# Nanobody edits against a glutaredoxin family protein

The target was a glutaredoxin family protein from an Actinomycetales bacterium.

Target sequence: MVDESATQDAAAGEDVRIVLYTREDCHLCDVAFAIVEQVSLETGDEFIAVDIDYYPELRERFSDDVPVLAVDGRLVARWRFTAEMLRAALGRE

Starting nanobody, numbered sequentially along the chain: QVQLVESGGGSVQAGGSLRLSCAASGYTSSIQRIAWFRQAPGKGDERVAVISVRTGLTNYADSVKGRFTISQDNAKNTVYLQMNSLKPEDTALYYCASRELYPTDARYTNWGQGTQVTVSS

Here is the predicted structure of the unmutated complex.
């Protein structure tokens, strides 16, 4: 049986560069998720999706703006963006 | 909590094929991605294939591209790894892992126990 602790530590050694702020029942968020997933799988840059409705400060800040794309801690786009815009923000072009 | 169980491992001669299965149970609606990893003797873990459950998008390590295919059957909550044109270098413990849709840290949080694949020349 593989030592889960050592294996997970090795797999988790990469920084997460991409954060997608989203909410449920949001068509633009679903489109944005697919774009981010596509780029993330192609470049190997990892992302997390954050449901703003679980975090009062995020809900206050982003309720009218989701989806919001952040790269390396900077807000780079909201509502609509392309795979090319995300790759450029990551420095992959 | 998601539980993952692998099957389909075994011994095969070089040039042969095997199909691995990763059956998911529990909160399977929370899964973003399922990936196959392998651990070969003397090497660290390698992610060989990944599938995005929501989008169907896939990606492969260069070492297996063109030979391995990852696919899913959502009705059975199962992900498959079809391994063709197997080489002795593919000998490893293969295990699947899942990542949740809304992770706080982008880690694979659920891991199977693994299934051994041995390719003899």
């Amino acid at each position: 049986m593989v030592d889960e602790s050592a294996t997970q530590d090795a797999a988790a050694g990469e920084d997460v560069r991409i954060v997608l702020y989203t909410r449920e029942d949001c068509h633009l968020c679903d489109v944005a998720f697919a774009i981010v997933e596509q780029v993330s799988l192609e470049t190997g840059d990892e992302f997390i999706a954050v449901d703003i409705d679980y975090y009062p400060e995020l809900r206050e800040r982003f309720s009218d703006d989701v989806p919001v794309l952040a790269v390396d801690g900077r807000l780079v786009a909201r509502w609509r963006f392309t795979a090319e815009m995300l790759r450029a923000a990551l420095g992959r072009e | 909590q998601v539980q993952l169980v692998e099957s389909g491992g075994g011994s095969v001669q070089a040039g042969g094929s095997l199909r691995l299965s990763c059956a998911a149970s529990g909160y399977t609606s929370s899964i973003q991605r399922i990936a196959w990893f392998r651990q070969a003797p003397g090497k660290g873990d390698e992610r060989v294939a990944v599938i995005s459950v929501r989008t169907g998008l896939t990606n492969y390590a260069d070492s297996v591209k063109g030979r391995f295919t990852i696919s899913q059957d959502n009705a059975k909550n199962t992900v498959y790894l079809q391994m063709n044109s197997l080489k002795p270098e593919d000998t490893a413990l293969y295990y699947c892992a899942s990542r949740e849709l809304y992770p706080t840290d982008a880690r694979y949080t659920n891991w199977g126990q693994g299934t051994q694949v041995t390719v003899s020349s």

All structures and binding effects described here were predicted by computation, and none was measured in a laboratory.

## CDR3 and the target strand

Step 1 combined R99K and D105T. Binder R99 had formed a salt bridge with target E46 and a hydrogen bond to the target's F47 backbone, while binder D105 had grazed target I48. Predicted affinity increased, and the variant became the incumbent. K99 kept only the salt bridge, and T105 lightly touched target E14 and I48. Removing a negative charge near an acidic surface may have helped, but neither edit was tested alone.

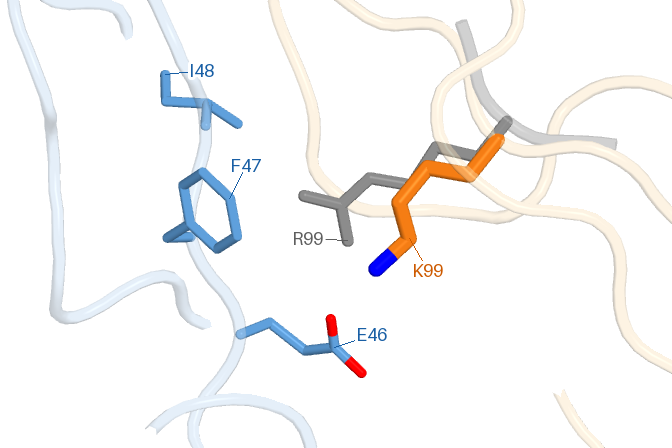
R99K near target E46, F47 and I48, with the old side chain gray, the new one orange and target residues blue. Dashes in these pictures mark polar contacts in a single prediction; a bond that most other predictions lack is treated as absent in the text.

## CDR1, CDR2 and the target helix

Step 2 introduced N59F in CDR2, where asparagine had packed against target L41 and hydrogen-bonded to its backbone. The variant underperformed the incumbent in the prediction and was dropped. Phenylalanine kept the packing, but its ring cannot donate that hydrogen bond, which probably explained the decline.

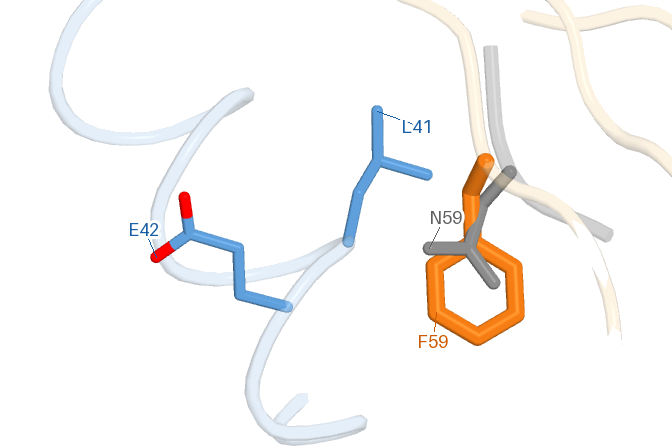
N59F near target L41 and E42.

Step 3 made Q32K in CDR1. The glutamine had rested on target F33 and hydrogen-bonded to target E37. Predicted binding strength seemed far lower than the incumbent's, and the edit was discarded. No reliable pose emerged. Although lysine complements glutamate in charge, it may have lacked the geometry of the neutral amide.

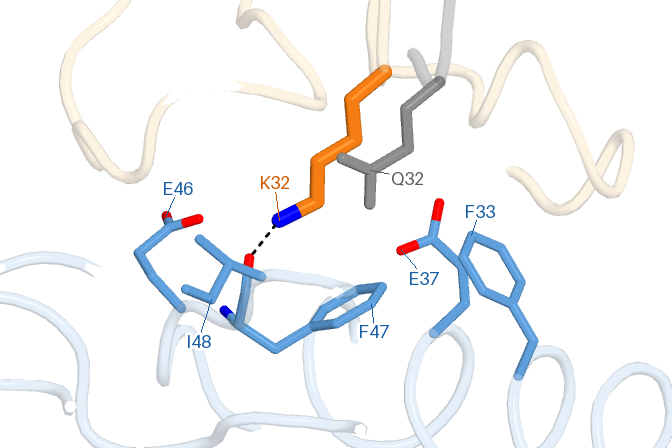
Q32K near target F33, E37 and E46.

Step 4 paired Q32K with A106L in CDR3. Binder Q32 had engaged target F33 and E37, and A106 had brushed target E14, V16 and E46 through I48. The model indicated severely impaired binding, and the pair was set aside. The complex could not be placed with confidence. Q32K alone had done likewise, so the leucine's effect remained unknown.

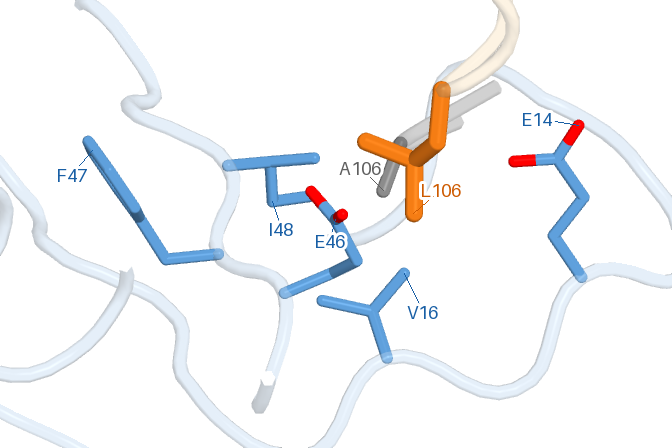
A106L near target E14, V16, E46 and I48.

Step 5 tested R54H in CDR2, where arginine had formed a salt bridge with target D30 and lain against target F33. Computed affinity decreased, and the incumbent stood. Histidine made no persistent target contact, probably because it is shorter and mostly uncharged.

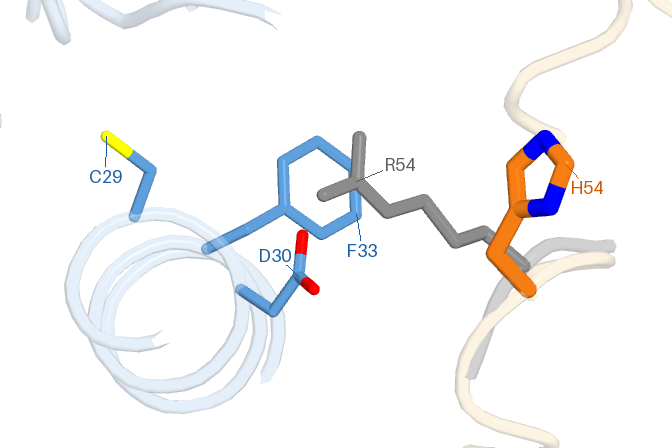
R54H near target D30 and F33.

Step 6 made R33H in CDR1. This arginine had formed salt bridges with target E37 and E46, hydrogen-bonded to target S40, and packed against target E37 and L41. The variant was predicted to underperform the incumbent by a wide margin and was dropped. Its pose was uncertain. Arginine's reach and charge were probably needed to link the helix to the neighboring strand.

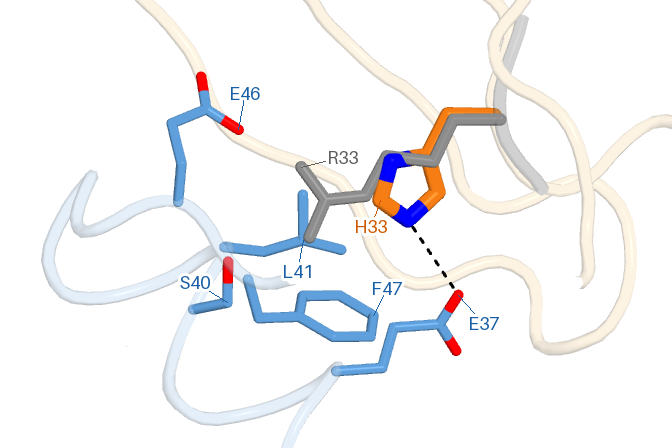
R33H near target E37, S40, L41 and E46.

Step 7 combined R33Y and R107K. Binder R33 had bridged target E37 and E46, while R107 in CDR3 had packed against target G13 and E14, with a backbone hydrogen bond to the latter. Modelled binding strength seemed much lower than the incumbent's, and neither edit was kept. No dependable pose resulted. Losing the charge at position 33 was a plausible cause, though R107K was not isolated.

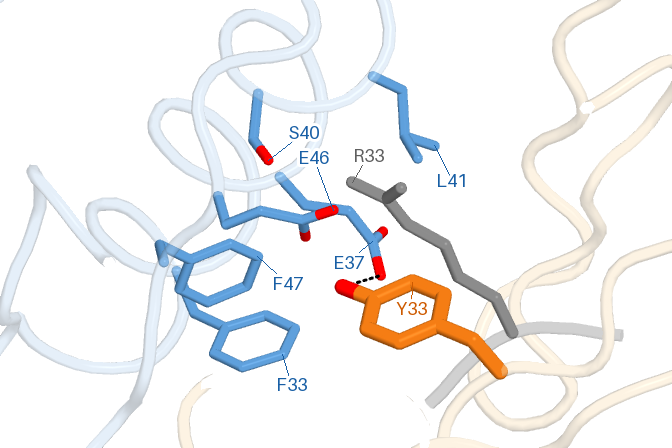
R33Y near target E37, S40, L41 and E46.

Step 8 paired S52G in CDR2 with K99L in CDR3. The serine had packed against and hydrogen-bonded to target E37, and the lysine had formed a salt bridge with target E46. The model showed greatly impaired binding, and the incumbent remained. Both new residues merely skimmed their former partners. Binder Q32 lost its hydrogen bond to target E37, while binder T55 gained one. Either edit could have been costly, since each removed a glutamate's polar partner.

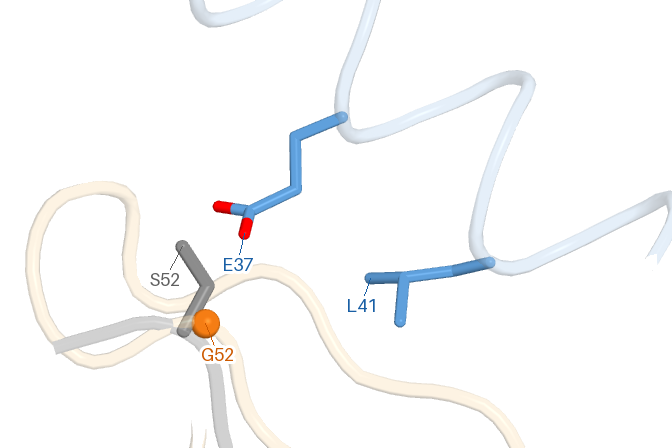
S52G near target E37 and L41.

## The middle of CDR3

Step 9 introduced T104P, where threonine had only grazed target D9, A11 and Y55. Predicted affinity increased markedly, and the variant became the incumbent. Proline packed against target I48 and V50, while binder Y102 lost its packing on target A49. The new nonpolar contact or an altered loop shape may have accounted for the gain.

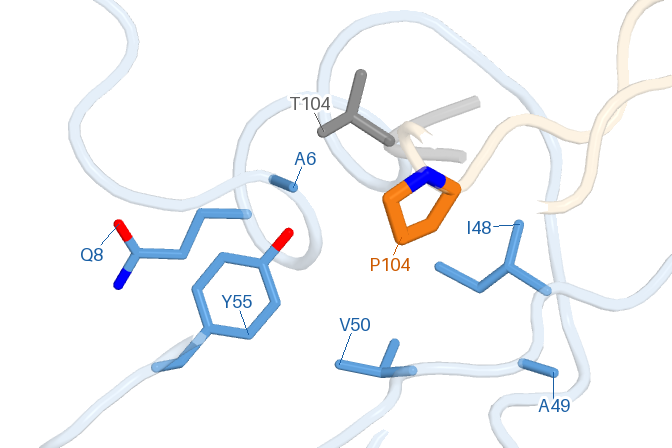
T104P near target I48, V50 and Y55.

Step 10 made P103S, replacing a proline that had no lasting target contact. The variant outperformed the incumbent in the prediction and took its place. Serine only brushed target I48, but its surroundings rearranged. Binder Y102 gained packing and a hydrogen bond with target E24, binder R54 moved its salt bridge from target D30 to E24, and binder P104 lost its packing on target I48 and V50. The benefit was probably indirect, with a freer backbone letting Y102 settle against E24.

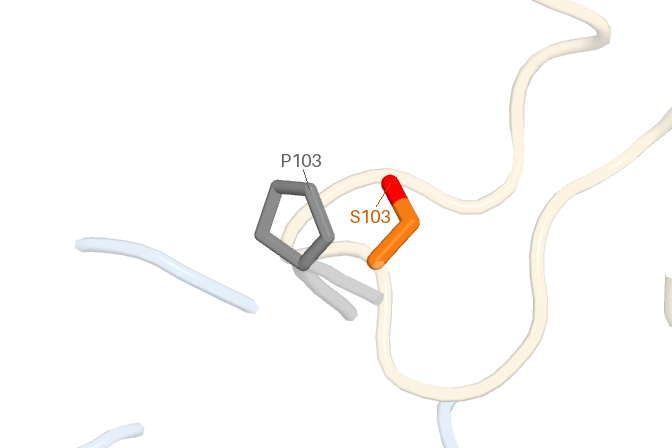
P103S, with no target residue close enough to be drawn.

## Contacts around target E37 and E24

Step 11 combined R33L and Y102R. Binder R33 had bridged target E37 and E46, while Y102 had hydrogen-bonded to target E24 and packed against it and target A49, V50 and D51. Predicted binding strength seemed far below the incumbent's, and both edits were discarded. L33 retained only packing on target L41, and R102 made glancing contacts. Binder R54 lost its salt bridge, and binder S52 and T55 lost some packing, although T55 gained a hydrogen bond to target E37. Both sites were disrupted, so the cost could not be apportioned.

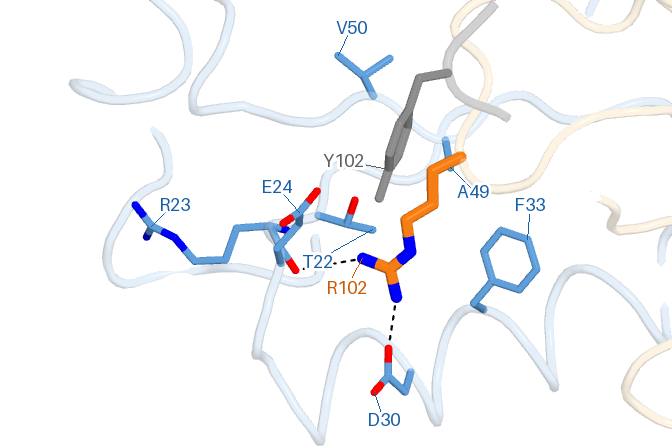
Y102R near target T22, R23, E24 and A49.

Step 12 made S52Y and L57N in CDR2. The serine had hydrogen-bonded to target E37, and the leucine had packed against target E37 and Q38. The model indicated strongly impaired binding, and the pair was dropped. The pose shifted, with Y52 lying against target E37, L41 and F47, and binder N57 and T55 hydrogen-bonding to E37. Binder Q32 lost its contacts with target F33 and E37, and binder R33 its packing on E37. The bulky tyrosine may have displaced CDR1, though the edits were not separated.

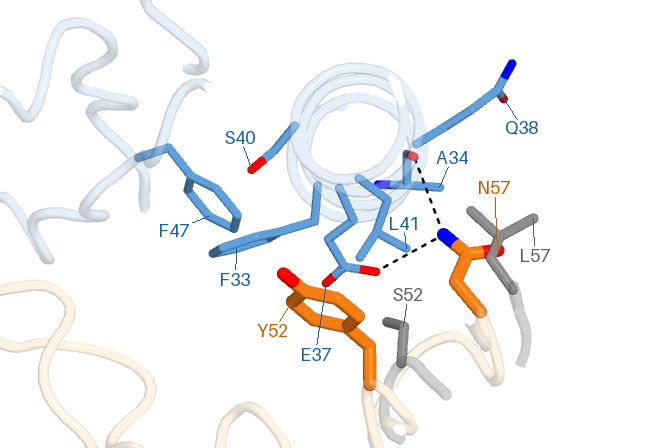
S52Y and L57N near target E37, Q38, L41 and F47.

Step 13 tested Y102L. The tyrosine had hydrogen-bonded to target E24 and covered target A49 through D51. Computed affinity decreased, and the incumbent stood. Leucine still packed against target A49 and D51, but neither it nor binder R54 engaged target E24. Tyrosine's hydroxyl and ring probably helped organize that site.

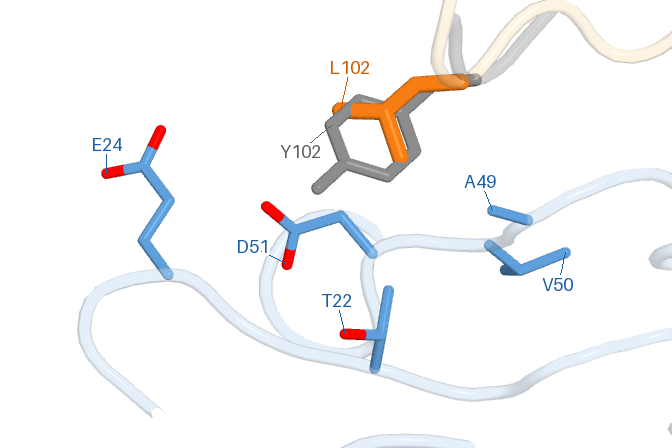
Y102L near target E24, A49 and D51.

Step 14 made Y102R alone, replacing the same tyrosine against target E24 and A49 through D51. The variant was predicted to fall far short of the incumbent and was discarded. R102 formed a salt bridge with target E24, but binder R54 lost its own, and the ring's packing disappeared. The arginines may have competed for one carboxylate. Leucine's milder decline suggested that packing also mattered.

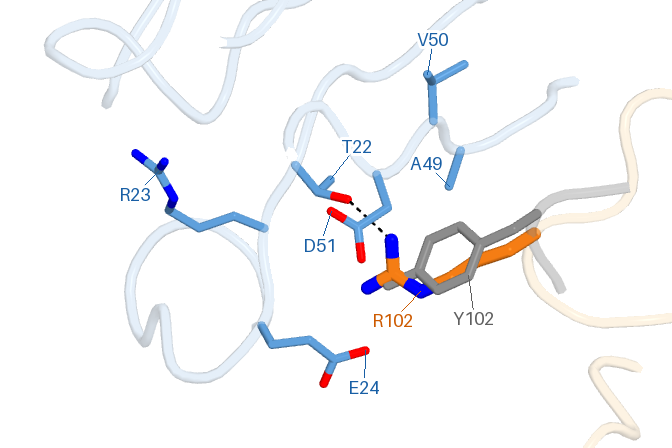
Y102R near target E24, A49, V50 and D51.

Step 15 repeated R33H on the newer incumbent, where arginine still contacted target E37, S40, L41 and E46. Modelled binding strength seemed much lower, and the edit was dropped. The pose was again unreliable, suggesting that the revised CDR3 could not compensate for losing R33.

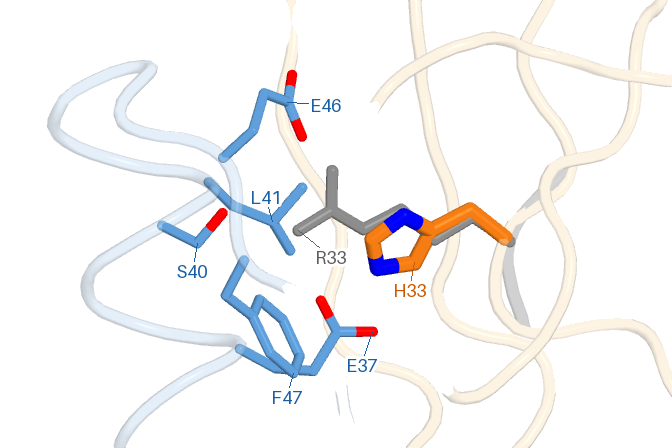
R33H laid onto the earlier design's pose, near target E37, S40, L41 and E46.

Step 16 paired R33E with N59R. Binder R33 had bridged target E37 and E46, and N59 had hydrogen-bonded to the target's L41 backbone. The model showed severely impaired binding, and neither edit was kept. No trustworthy pose was found. A glutamate between the target's glutamates was probably repelled, while the effect of N59R remained unresolved.

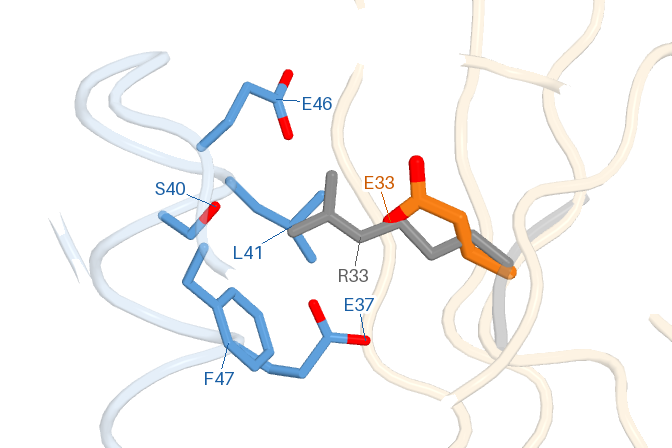
R33E laid onto the earlier design's pose, near target E37, S40, L41 and E46.

Step 17 combined Q32K and T55A. Binder Q32 had contacted target F33 and E37, and T55 in CDR2 had packed against target F33, A34 and E37. Predicted affinity decreased sharply, and the incumbent remained. The binder could not be positioned reliably, as with every Q32K variant, so little could be inferred about the alanine.

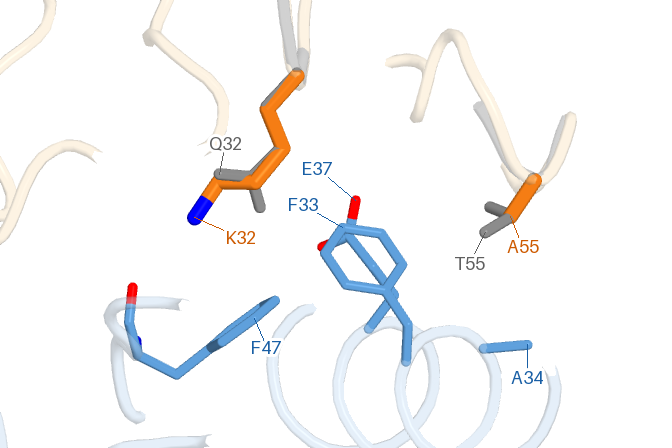
Q32K and T55A laid onto the earlier design's pose, near target F33, A34 and E37.

Step 18 made T55P at the same threonine against target F33, A34 and E37. The variant substantially underperformed the incumbent in the prediction and was dropped. Proline kept packing on target A34 and E37 but not F33, and binder L57 gained packing on target L41. Binder S52 lost packing on target E37, and at target E24, binder R54 lost its salt bridge and binder Y102 its packing. Such scattered changes suggested that proline had distorted CDR2.

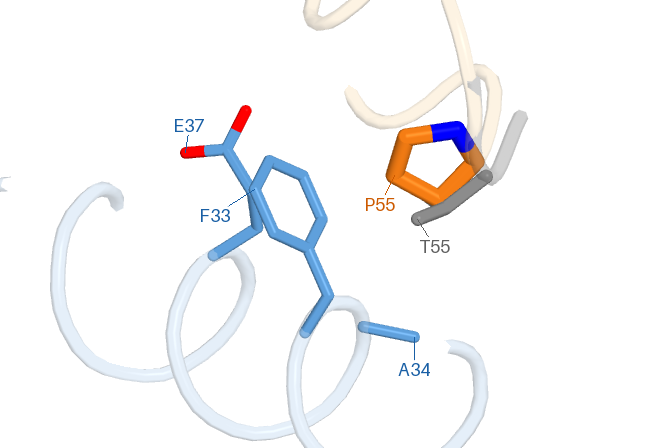
T55P near target F33, A34 and E37.

## CDR3 and the target's N-terminal region

Step 19 introduced P104R, where proline by then only brushed target A10, A11 and I48. Predicted binding strength seemed about level with the incumbent's, and the edit was not adopted. R104 formed a backbone-to-backbone hydrogen bond with target A11, while binder T105 and the A106 backbone gained hydrogen bonds to target E14. These contacts brought no evident net gain, and proline appeared dispensable in this version of the loop.

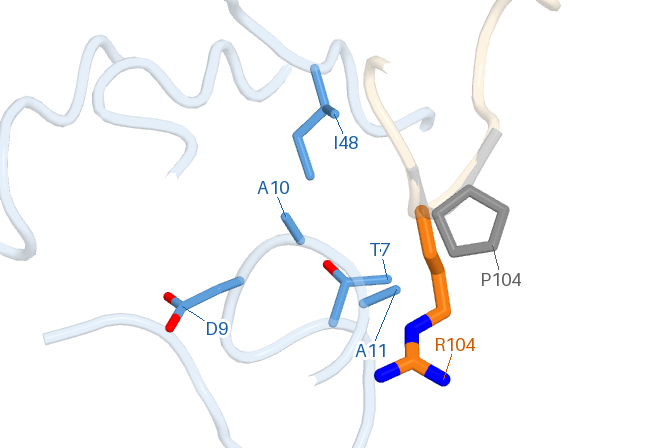
P104R near target A10, A11 and I48.

## The resulting interface

The best design came from step 10 and carried R99K, P103S, T104P and D105T, all in CDR3. It was predicted to bind far better than the starting nanobody, with a confidently modelled interface. In that model, binder K99 also hydrogen-bonded to the target's F47 backbone, and binder R107 formed a salt bridge with target E14.

Final sequence: QVQLVESGGGSVQAGGSLRLSCAASGYTSSIQRIAWFRQAPGKGDERVAVISVRTGLTNYADSVKGRFTISQDNAKNTVYLQMNSLKPEDTALYYCASKELYSPTARYTNWGQGTQVTVSS

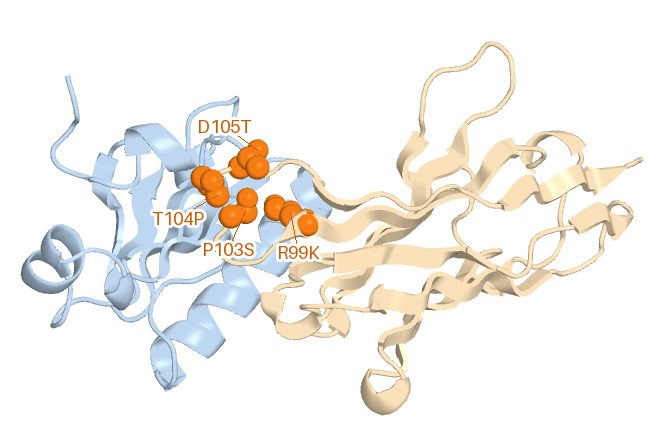
The whole final complex, with the target pale blue, the binder pale orange and side chains that differ from the start as orange spheres.

The predictions favored a binder that met this acidic surface with well-placed cations and hydrogen-bond donors. Binder R33 bridged target E37 and E46, and every variant lacking it fared far worse. Target E37 was further served by neutral glutamine at binder position 32 and a small serine at 52, and target E46 by lysine at 99. Along the target helix, the preferred binder residues were threonine at 55 against F33 and A34, and asparagine at 59 for the L41 backbone. Target E24 was best met by arginine at 54 together with tyrosine at 102, whose ring also covered the adjacent strand.

The predictions argued against lysine at binder position 32, histidine at 54, proline at 55, phenylalanine at 59, and leucine or arginine at 102. Positive charge alone was therefore not enough. They favored preserving the polar network around target E37 and E24 while adjusting the loosely contacting CDR3 positions 103 to 105, with serine at 103 and either proline or arginine at 104.